# An antibody against a basic surface of Q0ATU2

The antibody covers a surface of the target, UniProt Q0ATU2, that is rich in lysine and arginine. It spans a short strand with its adjoining loop, one face of a helix, and the C-terminal tail.

Target: MLDKKARIRTSREYRNVFEKGKRLSGRFLIIYYVENALDNNRFGFITNKKIGMAVIRNRIKRQLRAIVREYQGQVKNKHDIVLVARAGIGKSSFEGMEKDYIAIMKKAGLFARNANKID

Starting antibody Fv: VH: QVQLVQSGAEVKKPGASVKVSCKASGYTFTSWDINWVRQATGQGLEWMGWMNPDSGDTGYAQKFQGRVTMTRNTSISTAYMELSSLRSEDTAVYYCARDLGYDSGEFYFDYWGQGTTVTVSS VL: QSVLTQPPSVSAAPGQKVTISCSGSSSNIGSNYVSWYQQLPGTAPKLLIYDNNKRPSGIPDRFSGSKSGTSATLGITGLQTGDEADYYCGTWDSSLSAGYVFGGGTKLTVL

HC and LC mark the antibody's heavy and light chains, each numbered sequentially. All structures and effects on binding come from computation rather than experiment. Each mutant is built on the best design so far, called the template, and compared with it.

At the start, HC Asp33 and Asp99 form salt bridges with target Lys107, while HC Asp54, Asp57, Asp103 and Glu106 pair with target Arg86, Arg23, Arg27 and Lys106, respectively. Aromatic side chains pack among these charges.

## CDR-H3 and the helix

HC Gly101Tyr puts a large ring where glycine only grazes target Lys99 and Ala103. Predicted affinity is far lower, and the mutation is dropped. The mutant cannot be placed reliably on the target; perhaps tyrosine crowds the helix, or the loop needs glycine's flexibility.

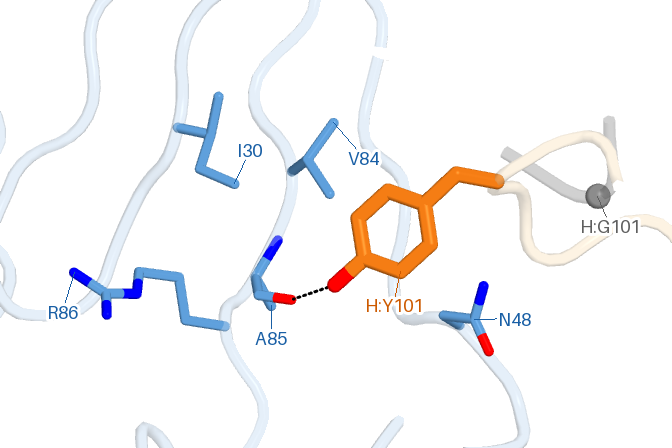
HC Gly101Tyr near target Ile30, Asn48 and Arg86, with the template overlaid on the mutant's pose (old side chain gray, new orange, target blue). Throughout, dashed lines are the polar contacts of just the one model drawn; the text follows the consensus of the predictions, so the two can differ.

HC Tyr102Asp and Phe107Asp exchange two rings for acids. The tyrosine hydrogen-bonds to the backbone of target Ser25 and lies against Gly26, Arg27, Ala103 and Ile104; the phenylalanine covers target Ala103, Lys106 and Lys107. Together they are predicted to impair binding severely, and no dependable pose emerges. Even on a basic surface, added charge apparently cannot replace this packing.

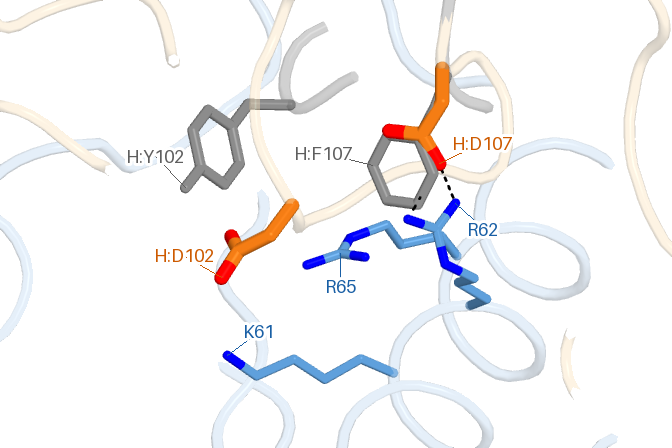
HC Tyr102Asp and Phe107Asp in overlay, with target Lys61, Arg62 and Arg65.

## The loop around target Arg27

HC Trp32Tyr shrinks a ring resting on target Arg27, while HC Ser55Tyr enlarges a residue that skims target Arg23 and Ser25. This mutant has far lower predicted affinity, so the starting design remains the template. Its pose is uncertain, and contacts cannot show which mutation is responsible.

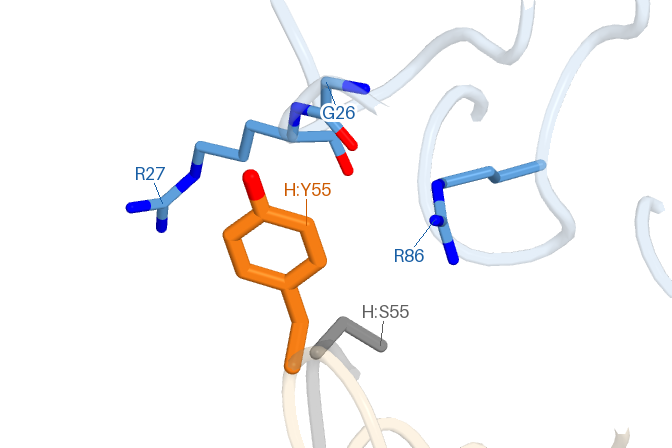
HC Ser55Tyr in overlay, with target Gly26, Arg27 and Arg86.

HC Trp32Tyr is next paired with HC Ser31Asn, whose original serine lightly brushes the same target Arg27. Predicted affinity is higher, and both mutations enter the template. HC Asn31 hydrogen-bonds to that arginine through its backbone, while HC Tyr32 hardly reaches it. The loop may sit more comfortably, though neither mutation can take sole credit. HC Ser55Tyr now looks the likelier cause of the previous loss.

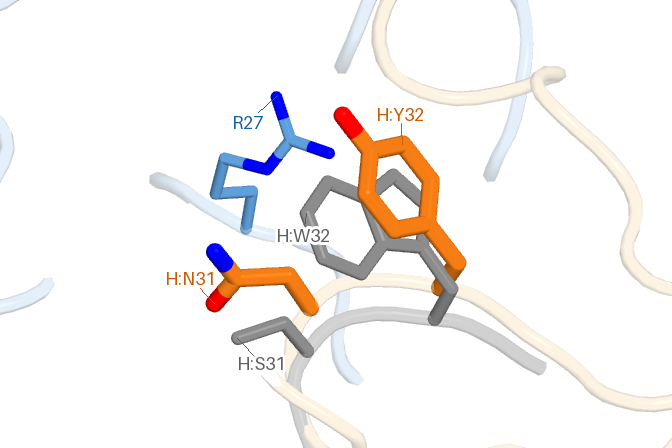
HC Ser31Asn and Trp32Tyr beside target Arg27.

## The target's tail and the heavy-chain loops

LC Ser31Tyr replaces a serine that touches target Asn114 and hydrogen-bonds to its backbone. The mutation is predicted to improve binding and is kept. The tyrosine hydrogen-bonds to target Gln74 and lies against Phe111, Ala112, Arg113 and Ala115, so it probably helps by covering more of the tail.

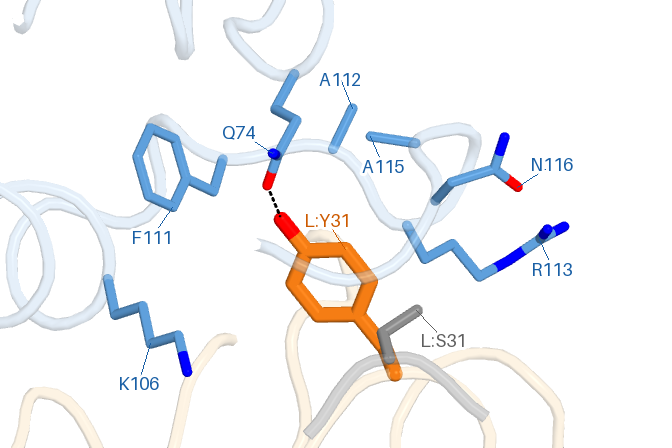
LC Ser31Tyr with target Gln74, Phe111, Ala112, Arg113 and Ala115.

HC Asn31Ser and LC Tyr31Ser restore the serines facing target Arg27 and the tail. They come with HC Asn35Ser, at a position without persistent target contact. Predicted affinity is much lower, and the template stands. No trustworthy pose explains the loss, although HC Asn35 could support the binding loops from within the antibody.

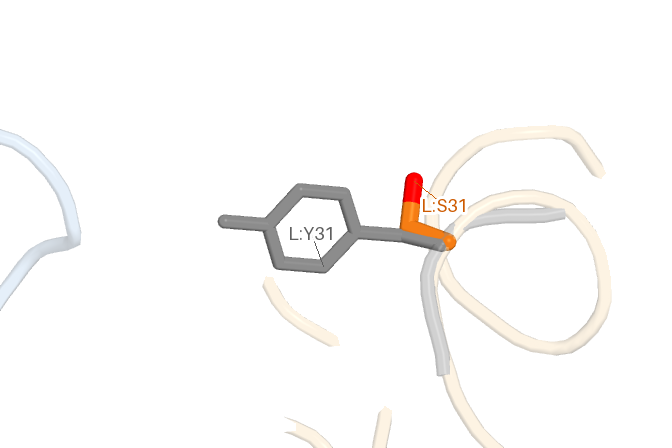
LC Tyr31Ser in overlay, with no target residue near enough to draw.

The same two reversions now accompany HC Tyr102Phe, which removes the hydroxyl from a ring lying on target Gly26 and Ala103. This combination is predicted to impair binding greatly and is discarded. Its placement is unresolved. The hydroxyl may matter, since this tyrosine makes hydrogen bonds in some other designs.

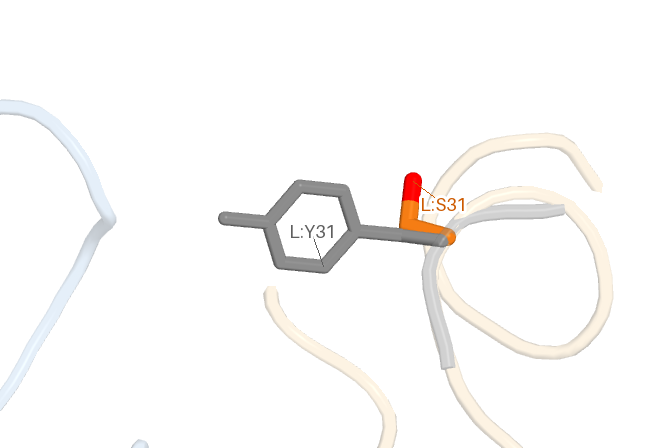
An overlay of LC Tyr31Ser, with no target residue within drawing range.

Another mutant combines those two reversions with HC Gly59Ser, at a glycine that makes no lasting target contact. Predicted affinity is slightly lower, leaving the template unchanged. HC Ser59 stays clear of the target, HC Ser31 keeps the backbone bond, and LC Ser31 returns to target Asn114. Because the reversions cost little here, HC Asn35Ser and Tyr102Phe probably drive the two preceding losses, though neither is tested alone.

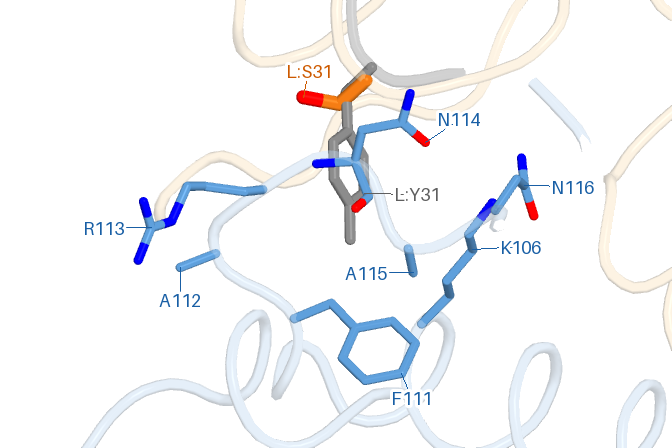
LC Tyr31Ser with target Lys106 and the tail from Phe111 to Asn116.

## Target Lys106 and the rim of the interface

HC Glu106Thr replaces the acid paired with target Lys106, alongside HC Asn31Ser at the contact with target Arg27 and LC Tyr31Ala at the tail. The set is predicted to impair binding slightly and is not retained. The threonine only grazes target Lys106 and Asn116, the serine keeps the backbone bond, and the alanine touches target Asn114. Target Lys107 trades its salt bridge with HC Asp99 for a hydrogen bond with HC Tyr102, which also gains contacts with target Ser25 and Arg27. These gains may partly offset the losses.

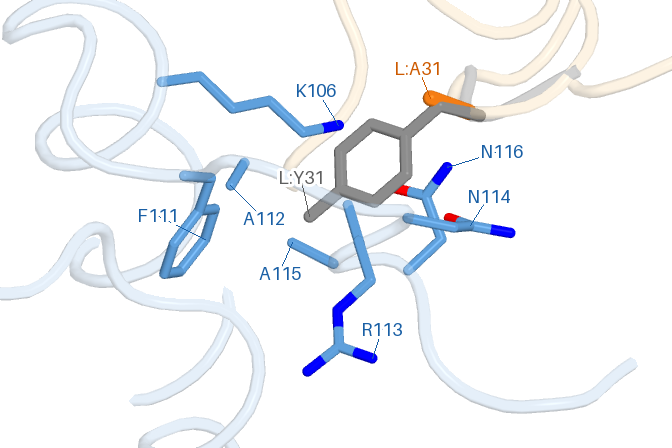
LC Tyr31Ala with target Lys106, Phe111, Arg113 and Asn114.

HC Leu100Val shortens a residue with no stable target contact, and LC Ser27Asp adds an acid where serine skims target Arg113. Predicted affinity is essentially unchanged, so neither is adopted. The aspartate forms no salt bridge, although the LC Gly30 backbone bonds to that arginine and HC Tyr102 settles against target Arg27. Merely placing opposite charges near each other seems insufficient.

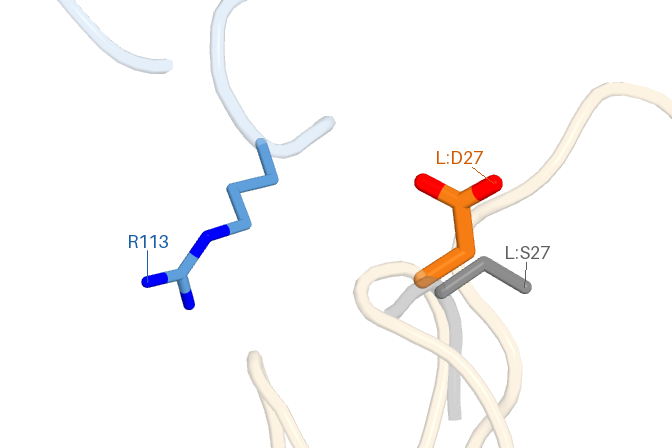
LC Ser27Asp beside target Arg113.

LC Asn32Asp and HC Glu106Thr alter two partners of target Lys106, which hold it by a hydrogen bond and a salt bridge, respectively. HC Asn31Ser, facing target Arg27, joins them. Predicted affinity is slightly higher, and all three pass into the template. LC Asp32 takes over the salt bridge as HC Thr106 barely reaches the lysine. HC Ser31 retains its backbone bond, while LC Tyr31 loses its bond to target Gln74. The light chain may offer the better position for the acid, but no mutant isolates that effect.

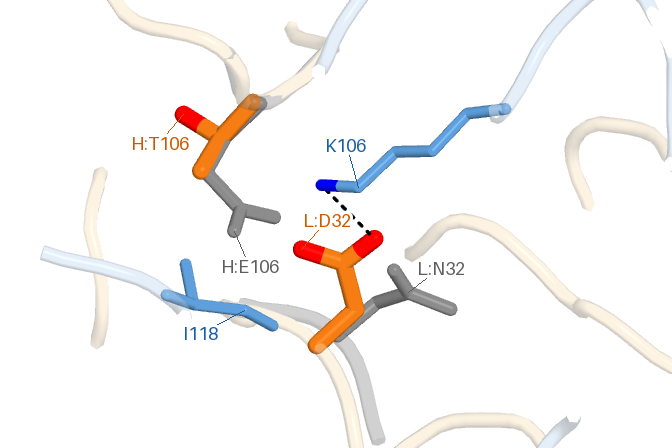
LC Asn32Asp and HC Glu106Thr with target Lys106 and Ile118.

## CDR-L1 and CDR-H1

LC Tyr31Ser and Asp32Asn replace, respectively, the ring now covering target Lys106, Phe111, Arg113, Asn114, Ala115 and Ile118, and the acid paired with that lysine. The pair is predicted to impair binding and is set aside. Serine only brushes the tail, and asparagine offers the lysine a neutral hydrogen bond. Lost packing and lost charge pairing may both contribute.

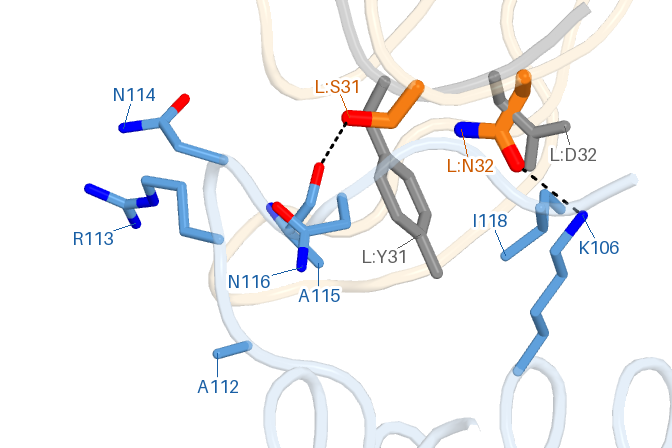
LC Tyr31Ser and Asp32Asn with target Lys106, Asn114, Ala115 and Ile118.

LC Tyr31Asn swaps that same ring for an amide, while HC Ser31Gly trims the residue whose backbone binds target Arg27. Predicted affinity stays about level, and the template is retained. The glycine preserves the bond. The asparagine touches target Arg113 and Asn114 and bonds through its backbone to target Asn116, while LC Asp32 gains hydrogen bonds to both target asparagines. This polar network plausibly compensates for the ring.

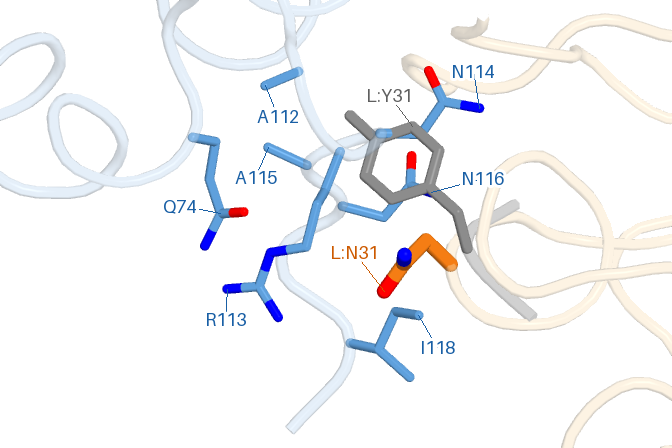
LC Tyr31Asn with target Arg113, Asn114, Asn116 and Ile118.

HC Ser31Gly alone removes the side chain at that backbone contact with target Arg27. There is no appreciable change in predicted affinity, so serine stays. The bond survives, suggesting that it needs no side chain. Elsewhere, target Lys107 again switches from HC Asp99 to HC Tyr102, and LC Tyr31 leaves target Phe111 as LC Asp32 and Tyr33 gain tail contacts.

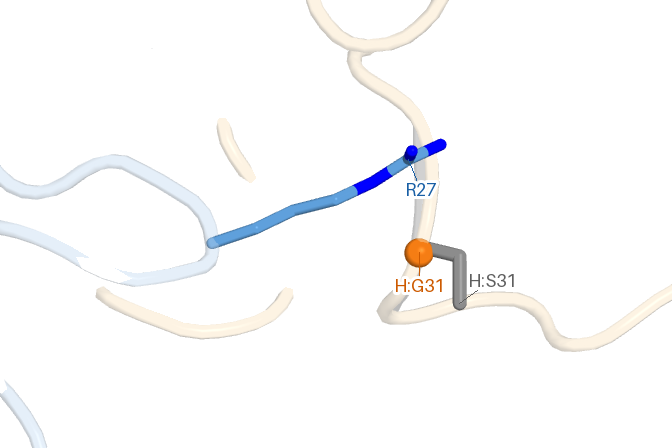
HC Ser31Gly beside target Arg27.

## The whole interface

The best design carries HC Trp32Tyr and Glu106Thr with LC Ser31Tyr and Asn32Asp. Its predicted affinity is far higher than that of the starting antibody, and its interface is modelled with confidence.

Final antibody Fv: VH: QVQLVQSGAEVKKPGASVKVSCKASGYTFTSYDINWVRQATGQGLEWMGWMNPDSGDTGYAQKFQGRVTMTRNTSISTAYMELSSLRSEDTAVYYCARDLGYDSGTFYFDYWGQGTTVTVSS VL: QSVLTQPPSVSAAPGQKVTISCSGSSSNIGYDYVSWYQQLPGTAPKLLIYDNNKRPSGIPDRFSGSKSGTSATLGITGLQTGDEADYYCGTWDSSLSAGYVFGGGTKLTVL

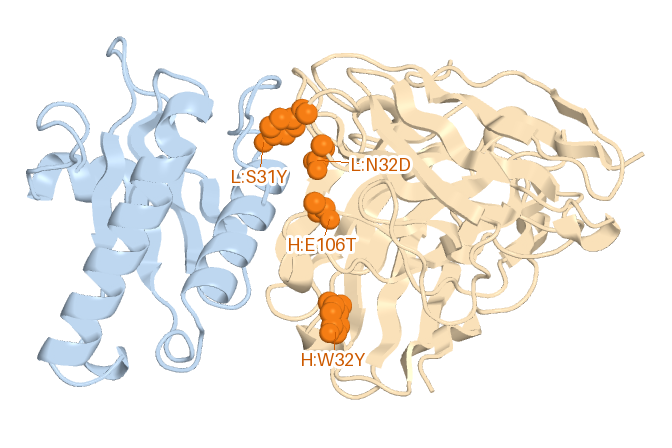
The final complex, with the target pale blue, the antibody pale orange and side chains that differ from the start as orange spheres.

The predictions favor acids placed to pair directly with the target's basic residues. HC Asp33 and Asp99 meet target Lys107, LC Asp32 meets target Lys106, and HC Asp54, Asp57 and Asp103 meet the arginines. Aromatic packing comes from HC Trp50, Tyr102 and Phe107 and LC Trp92. Along the tail, LC Tyr33 holds target Ile118 and Asp119, and LC position 31 favors tyrosine over serine, with asparagine comparable when LC Asp32 is present. HC position 31 works through its backbone and accepts serine, asparagine or glycine.

The predictions argue against tyrosine at HC position 101 and against replacing HC Tyr102 and Phe107 together with acids. Less directly, because these mutations appear only in combinations, they also disfavor HC Ser55Tyr, Asn35Ser and Tyr102Phe.